# Binding a proline loop on a Rhodococcus methyltransferase domain

A proline stands out at the centre of this site, on a loop flanked by small helical side chains and positively charged residues. The target is a C-methyltransferase domain-containing protein from Rhodococcus, and the binder is a helical minibinder of 63 residues.

Target sequence: MDELVSWLRKSAAEHRRVFAYGAASRAVALFARAGVDRSVMEAVADGSPAKAGRRMPGTDVPIVDLTALRDASPDCILLTIPDLLPEVRAQFPEFEGRWCIPPDSRHGVRWVG

Starting binder: PSVVEEFEAKADEIIEEAPTFEEIEELLYEALFELMKVVDKEPELWDEASEVFNKFHNWLKEN

Folding the sequences together gives this model.
């Protein structure tokens, strides 16, 4: 939990623009409980039209559509559903090298390319 | 009652019945996480579910 926020704060201090991909239920609970806010996470991109224009529950982080993700071209994209990595690499070749995986019980935030 | 109303009732029950604040917090976030899993499959429920999520999240922050 603390490792995610520490990593995000470090990234913000280094002037990296950070988005997340996927307003999935796991990300909602993780971000709300950890206190992730707009100072460290610019937006969460999601392909669901029902979610765009909303905010991640429990936070002030906006949810944007995939066009907004492409337009912003962030430095790092935190992939909240790691199983989607092959799909998002194929869909967003322009973001090669920018994908990160959130921490789990054994690992901190990991760059995955 | 709707699925969201069922989760709201479960959250109220957790607050009423759990023996410690720490146990309330753990059980409540677990329930809120499960609610959001339903929304993963039914995105039209987002506004209703978010309202419930924020209600109990804010309650936890105030205690």
């Amino acid at each position: 939990m603390d490792e995610l926020v520490s990593w995000l704060r470090k990234s913000a201090a280094e002037h990296r623009r950070v988005f997340a991909y996927g307003a999935a239920s796991r990300a909602v609970a993780l971000f709300a409980r950890a206190g992730v806010d707009r100072s460290v996470m610019e937006a969460v991109a999601d392909g669901s039209p029902a979610k765009a224009g909303r905010r991640m529950p429990g936070t002030d982080v906006p949810i944007v559509d995939l066009t907004a993700l492409r337009d912003a071209s962030p430095d790092c994209i935190l992939l909240t559903i790691p199983d989607l990595l092959p799909e998002v690499r194929a869909q967003f070749p322009e973001f090669e090298g920018r994908w990160c995986i959130p921490p789990d019980s054994r690992h901190g935030v990991r760059w995955v390319g | 009652p709707s699925v969201v109303e069922e989760f709201e009732a479960k959250a109220d029950e957790i607050i009423e019945e759990a023996p410690t604040f720490e146990e309330i917090e753990e059980l409540l976030y677990e329930a809120l996480f499960e609610l959001m899993k339903v929304v993963d499959k039914e995105p039209e429920l987002w506004d209703e579910a978010s309202e419930v999520f924020n209600k109990f999240h804010n309650w936890l922050k105030e205690n």

All structures and outcomes here are computed, not measured, with changes in binding reflecting how a structure prediction model rates each variant's interface. Each step mutates the best design so far, called the parent sequence.

## The aromatic side chains

Step 1. Assuming the binder acquires Y29F, the complex is predicted to be about as stable as before. Either ring lies against target Arg33 from helix 2, suggesting that the hydroxyl adds little here. Binder His57 loses touch with target Ala32, and the parent sequence stays.

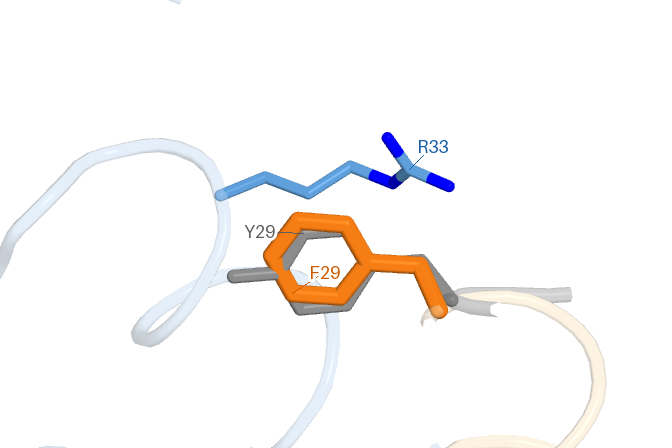
Y29F beside target Arg33, with the old side chain gray, the new one orange and target residues blue. Throughout, dashed lines are the polar contacts of just the one model drawn; the text follows the consensus of the predictions, so the two can differ.

Step 2. The predicted effect of F53Y on binding is a large improvement. On helix 3, tyrosine covers the same target residues as phenylalanine: Val28, Ala32, Pro57 and Gly58. This largely nonpolar patch suits a ring, but the unchanged contacts do not explain the gain. F53Y enters the parent sequence.

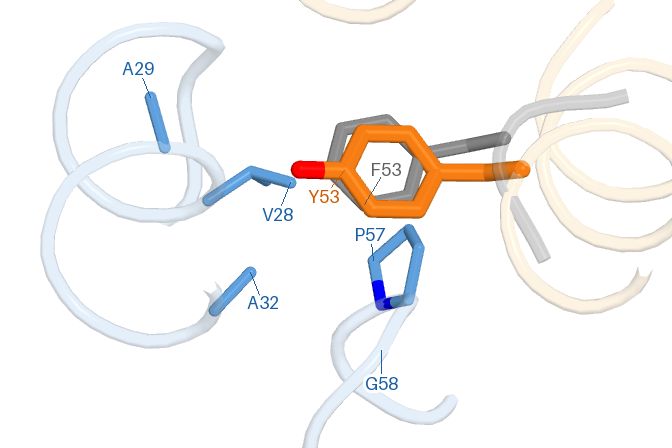
F53Y with target Val28, Ala29, Ala32, Pro57 and Gly58.

Step 3. In the variant with F33W, D40F and N54A, the binder's modelled hold is far weaker. No reliable pose emerges. In the parent, Phe33 rests on target Ser25 and Ala29, Asp40 hydrogen-bonds to Ser25, and Asn54 bonds to the backbone of target Gly58. Added bulk or lost polar groups could be responsible, and all three mutations are dropped.

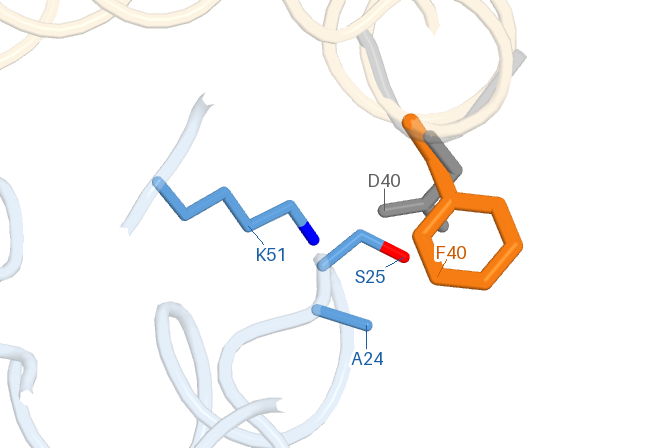
D40F laid onto the parent's pose, with target Ala24, Ser25 and Lys51.

Step 4. With W46D, the complex is expected to be far less stable, and the binder cannot be placed with confidence. Trp46, on helix 3, lies against target Lys51, Arg54, Pro57 and Ile63 and hydrogen-bonds to the Arg55 backbone. Aspartate might seem suited to such basic neighbours, but it probably cannot replace the broad indole surface. Trp46 stays.

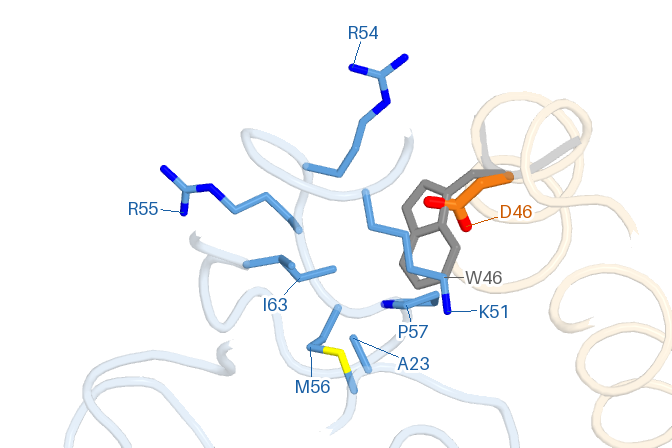
W46D laid onto the parent's pose, with target Ala23, Lys51, Arg54, Arg55, Met56, Pro57 and Ile63.

Step 5. The effect of F33T, judged against the parent sequence, is a large reduction in predicted binding. Threonine reaches target Ser25 but not Ala29. Binder Met36 leaves target Val28, and binder Asp40 exchanges its packing against Ala24 and Ser25 for a salt bridge with Lys51, while binder Pro43 meets target Ala50. The short side chain seems to let helix 2 settle differently, and the mutation is discarded.

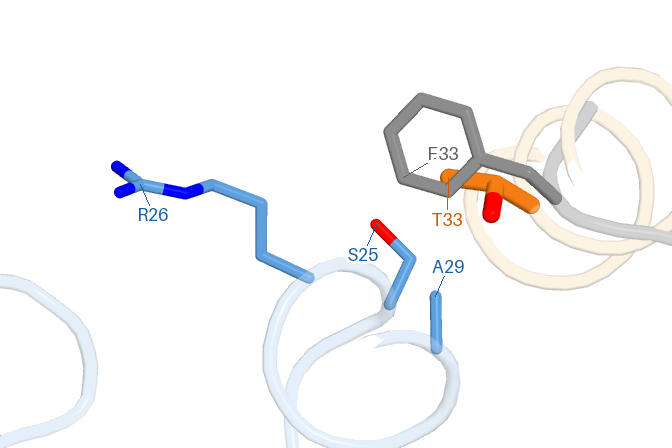
F33T with target Ser25, Arg26 and Ala29.

## Around target Ser25 and Gly58

Step 6. In the M36L and H57S variant, the computed hold is far weaker, with no dependable pose. The parent's Met36 spans target Ser25, Val28 and Pro57, while its His57 touches Ala32 and hydrogen-bonds to the Gly58 backbone. Branched leucine may fit poorly, or serine may be too short; this step cannot separate them. Neither is kept.

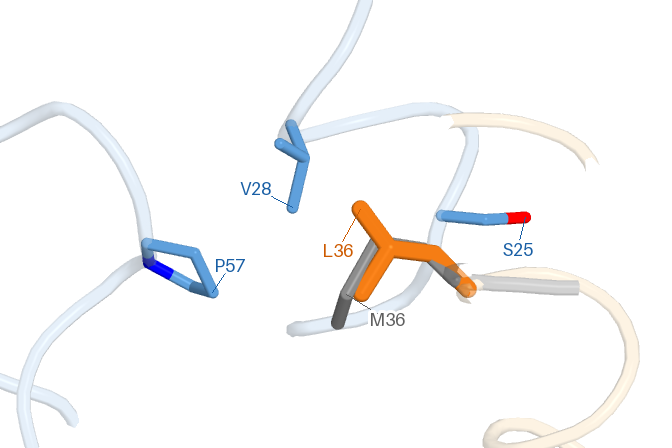
M36L with target Ser25, Val28 and Pro57.

Step 7. Assuming the binder acquires K37D, the modelled complex is less stable. Lys37, on helix 2, only grazes target Ser25, whereas aspartate contacts it and forms a hydrogen bond. However, binder Phe33 shifts from Ser25 toward target Ala32 and Arg33, binder Tyr29 loses Arg33, and binder Tyr53 loses Ala32. The new bond apparently does not repay the disturbed packing, so Lys37 stays.

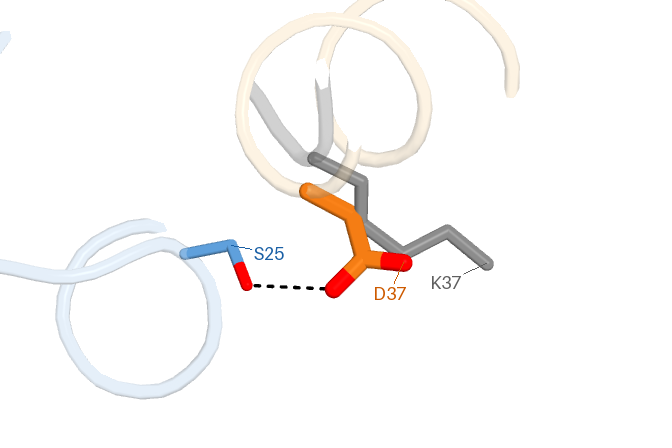
K37D beside target Ser25.

Step 8. The predicted effect of N54Q with H57L is a large reduction in binding. Glutamine keeps the hydrogen bond to the target's Gly58 backbone and adds packing there, and binder Pro43 meets target Ala50. Leucine still touches Ala32 and Gly58 but cannot make histidine's hydrogen bond. That loss is a plausible cause, though the mutations are not tested separately. Both are dropped.

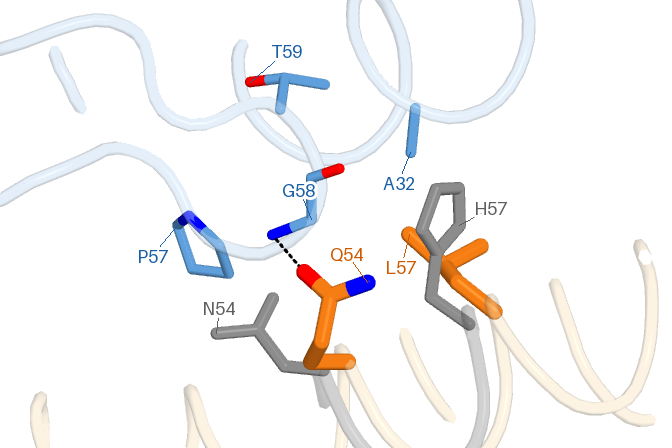
H57L and N54Q with target Ala32, Pro57, Gly58 and Thr59.

## Target Arg33 and the periphery

Step 9. In the variant with Y29F, F33H and E42N, the binder's predicted hold is stronger. Phe29 touches target Ala32 as well as Arg33. His33 preserves the contacts with target Ser25 and Ala29, offering a flat but more polar ring. Asn42, in a loop, has no lasting target contact, and binder Asp40 loses target Ala24. No one mutation can take the credit, and all three join the parent sequence.

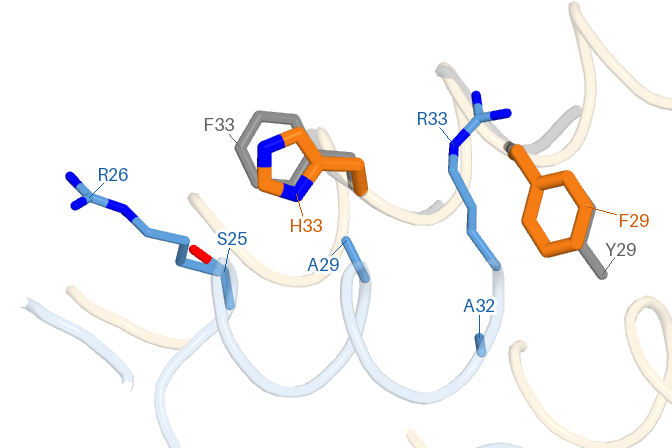
F33H and Y29F with target Ser25, Arg26, Ala29, Ala32 and Arg33.

Step 10. With E26Q, the complex is expected to be less stable. Glu26, on helix 2, forms a salt bridge with target Arg33, which glutamine merely brushes. Because the two side chains are similar in size, the charge is probably what matters. Glu26 stays.

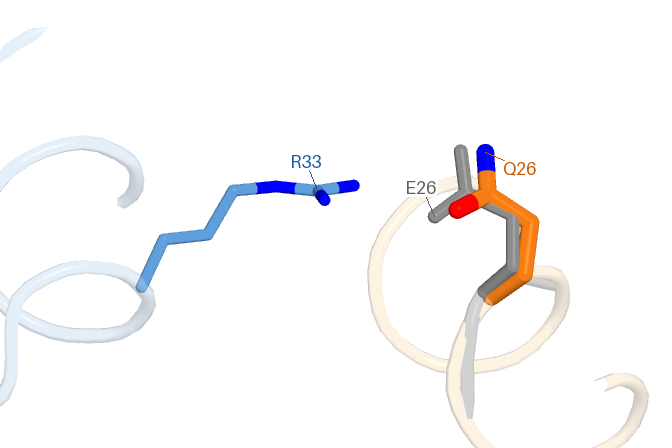
E26Q beside target Arg33.

Step 11. The computed effect of E51R on binding is about neutral. Neither side chain at this helix 3 position keeps contact with the target, which likely explains why reversing the charge matters so little. The parent sequence is unchanged.

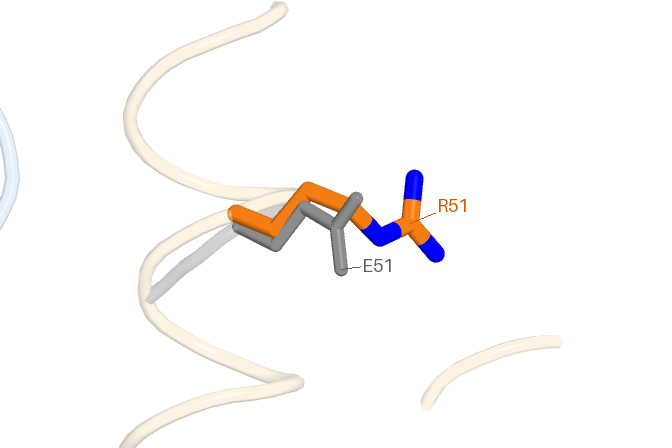
E51R, with no target residue close enough to draw.

Step 12. In the A11L and E25R variant, the modelled hold is stronger. Position 11, on helix 1, stays clear of the target. Glu25 has no regular contact either, and the new Arg25 sits near target Arg33, a normally unfavourable pairing of like charges. The contacts do not explain the gain, though an effect on the binder's own fold is possible. Both mutations are carried forward.

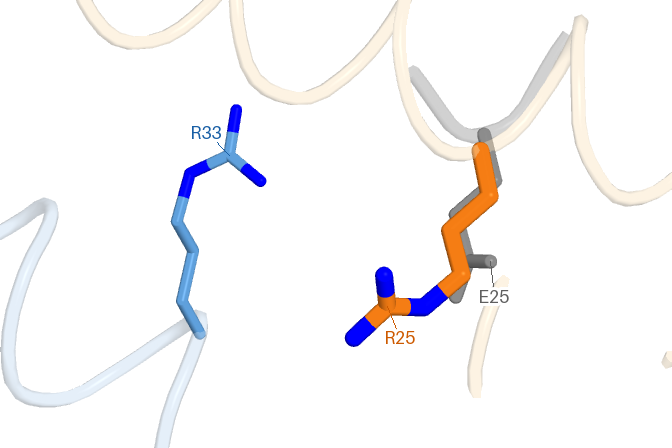
E25R near target Arg33.

## Helix 2 and its neighbours

Step 13. Assuming the binder acquires F29Y, E30L and Y53A, the predicted complex is far less stable, and its pose is uncertain. In the parent, Phe29 touches target Ala32 and Arg33, and Glu30 just skims Arg33. Removing the Tyr53 ring from the patch around target Pro57 is an obvious suspect, but the other mutations may contribute. None is retained.

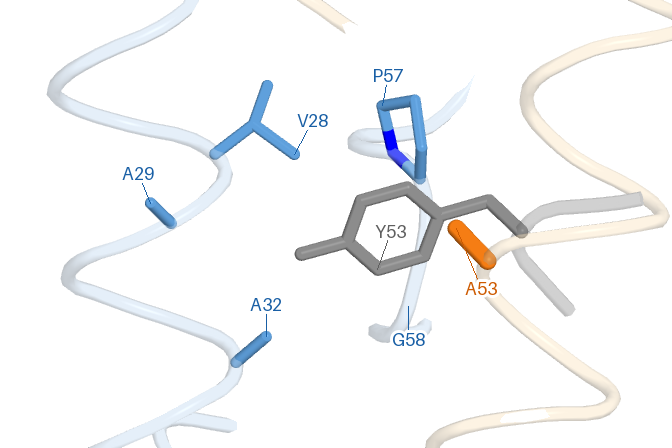
Y53A with target Val28, Ala29, Ala32, Pro57 and Gly58.

Step 14. The effect of R25K with F29Y is a large reduction in predicted binding. Lys25 has no persistent target contact, so the close approach of like charges disappears. Tyr29 keeps target Arg33 but gives up Ala32. Either mutation could be responsible, and the parent sequence stands.

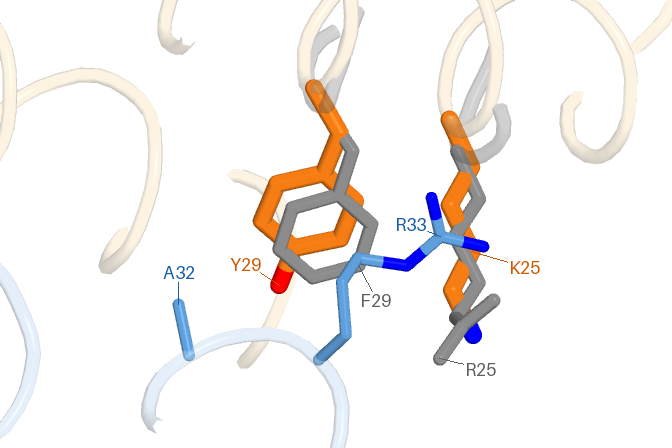
F29Y and R25K with target Ala32 and Arg33.

Step 15. In the F29Y and N42E variant, the binder's hold is expected to be far weaker. Tyr29 slips off target Ala32 and Arg33, while position 42 remains out of contact. Binder Arg25 moves away from Arg33, binder Glu26 loses its salt bridge, and binder His33 leaves target Ser25. Tyrosine and phenylalanine are about equal in step 1, so any preference at position 29 probably depends on the surrounding sequence. Both mutations are dropped.

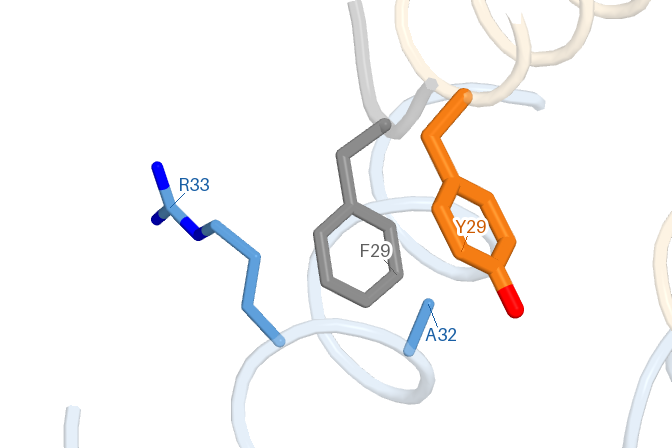
F29Y with target Ala32 and Arg33.

Step 16. With K37Y, the modelled complex is far less stable, and no trustworthy pose is found. Lysine's slight contact with target Ser25 does not explain so large a loss. Since aspartate also does worse, a flexible, positive side chain may suit this edge. Lys37 stays.

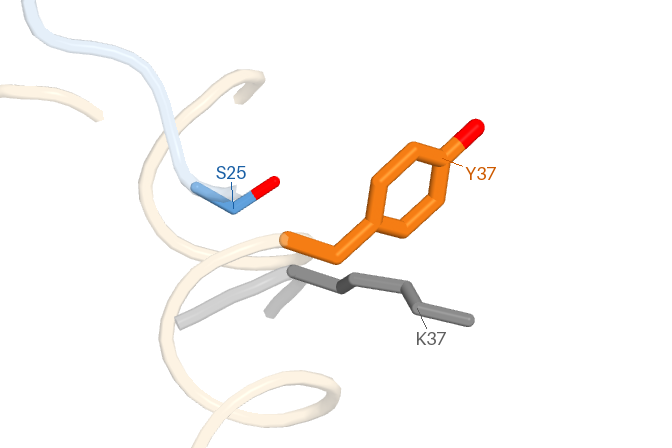
K37Y beside target Ser25.

## What the site asks of a binder

The best design comes from step 12 and carries A11L, E25R, Y29F, F33H, E42N and F53Y. It is predicted to bind far better than the starting binder, with a confidently modelled interface.

Final binder: PSVVEEFEAKLDEIIEEAPTFEEIRELLFEALHELMKVVDKNPELWDEASEVYNKFHNWLKEN

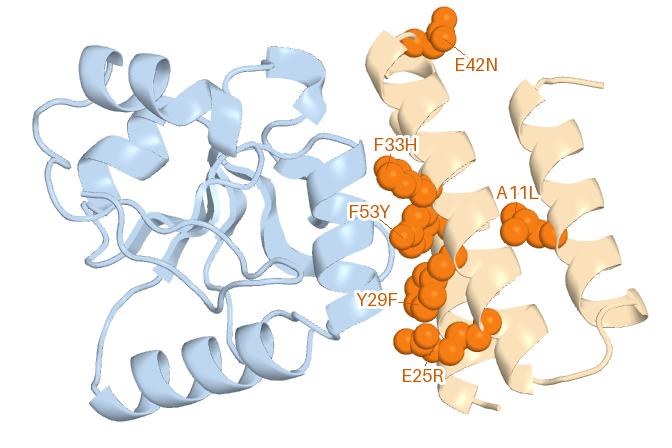
The final complex, with the target pale blue, the binder pale orange and side chains that differ from the start as orange spheres.

The predictions favor large aromatic side chains around target Pro57: tryptophan at binder position 46 and tyrosine at 53. Binder Met36 and Ser50 complete that packing, and binder Asp47 pairs with target Arg54, although positions 47 and 50 are never varied. The best design also keeps Asn54 and His57 bonded to the target's Gly58 backbone and Asp40 bonded to target Ser25. Like Met36, these are mutated only in combination.

Along helix 2, the predictions favor a negative charge at 26 for target Arg33, a modest ring at 33 over target Ser25 and Ala29, and lysine at 37. In the final background they lean toward phenylalanine at 29. Leu11, Arg25 and Asn42 accompany predicted gains without a clear role at the interface.

The changes to avoid, by these predictions, are shrinking the rings at 33 or 46 to small polar side chains, neutralising Glu26, and placing aspartate or tyrosine at 37. Combinations that remove the Tyr53 ring or a hydrogen bond to target Gly58 also fare poorly.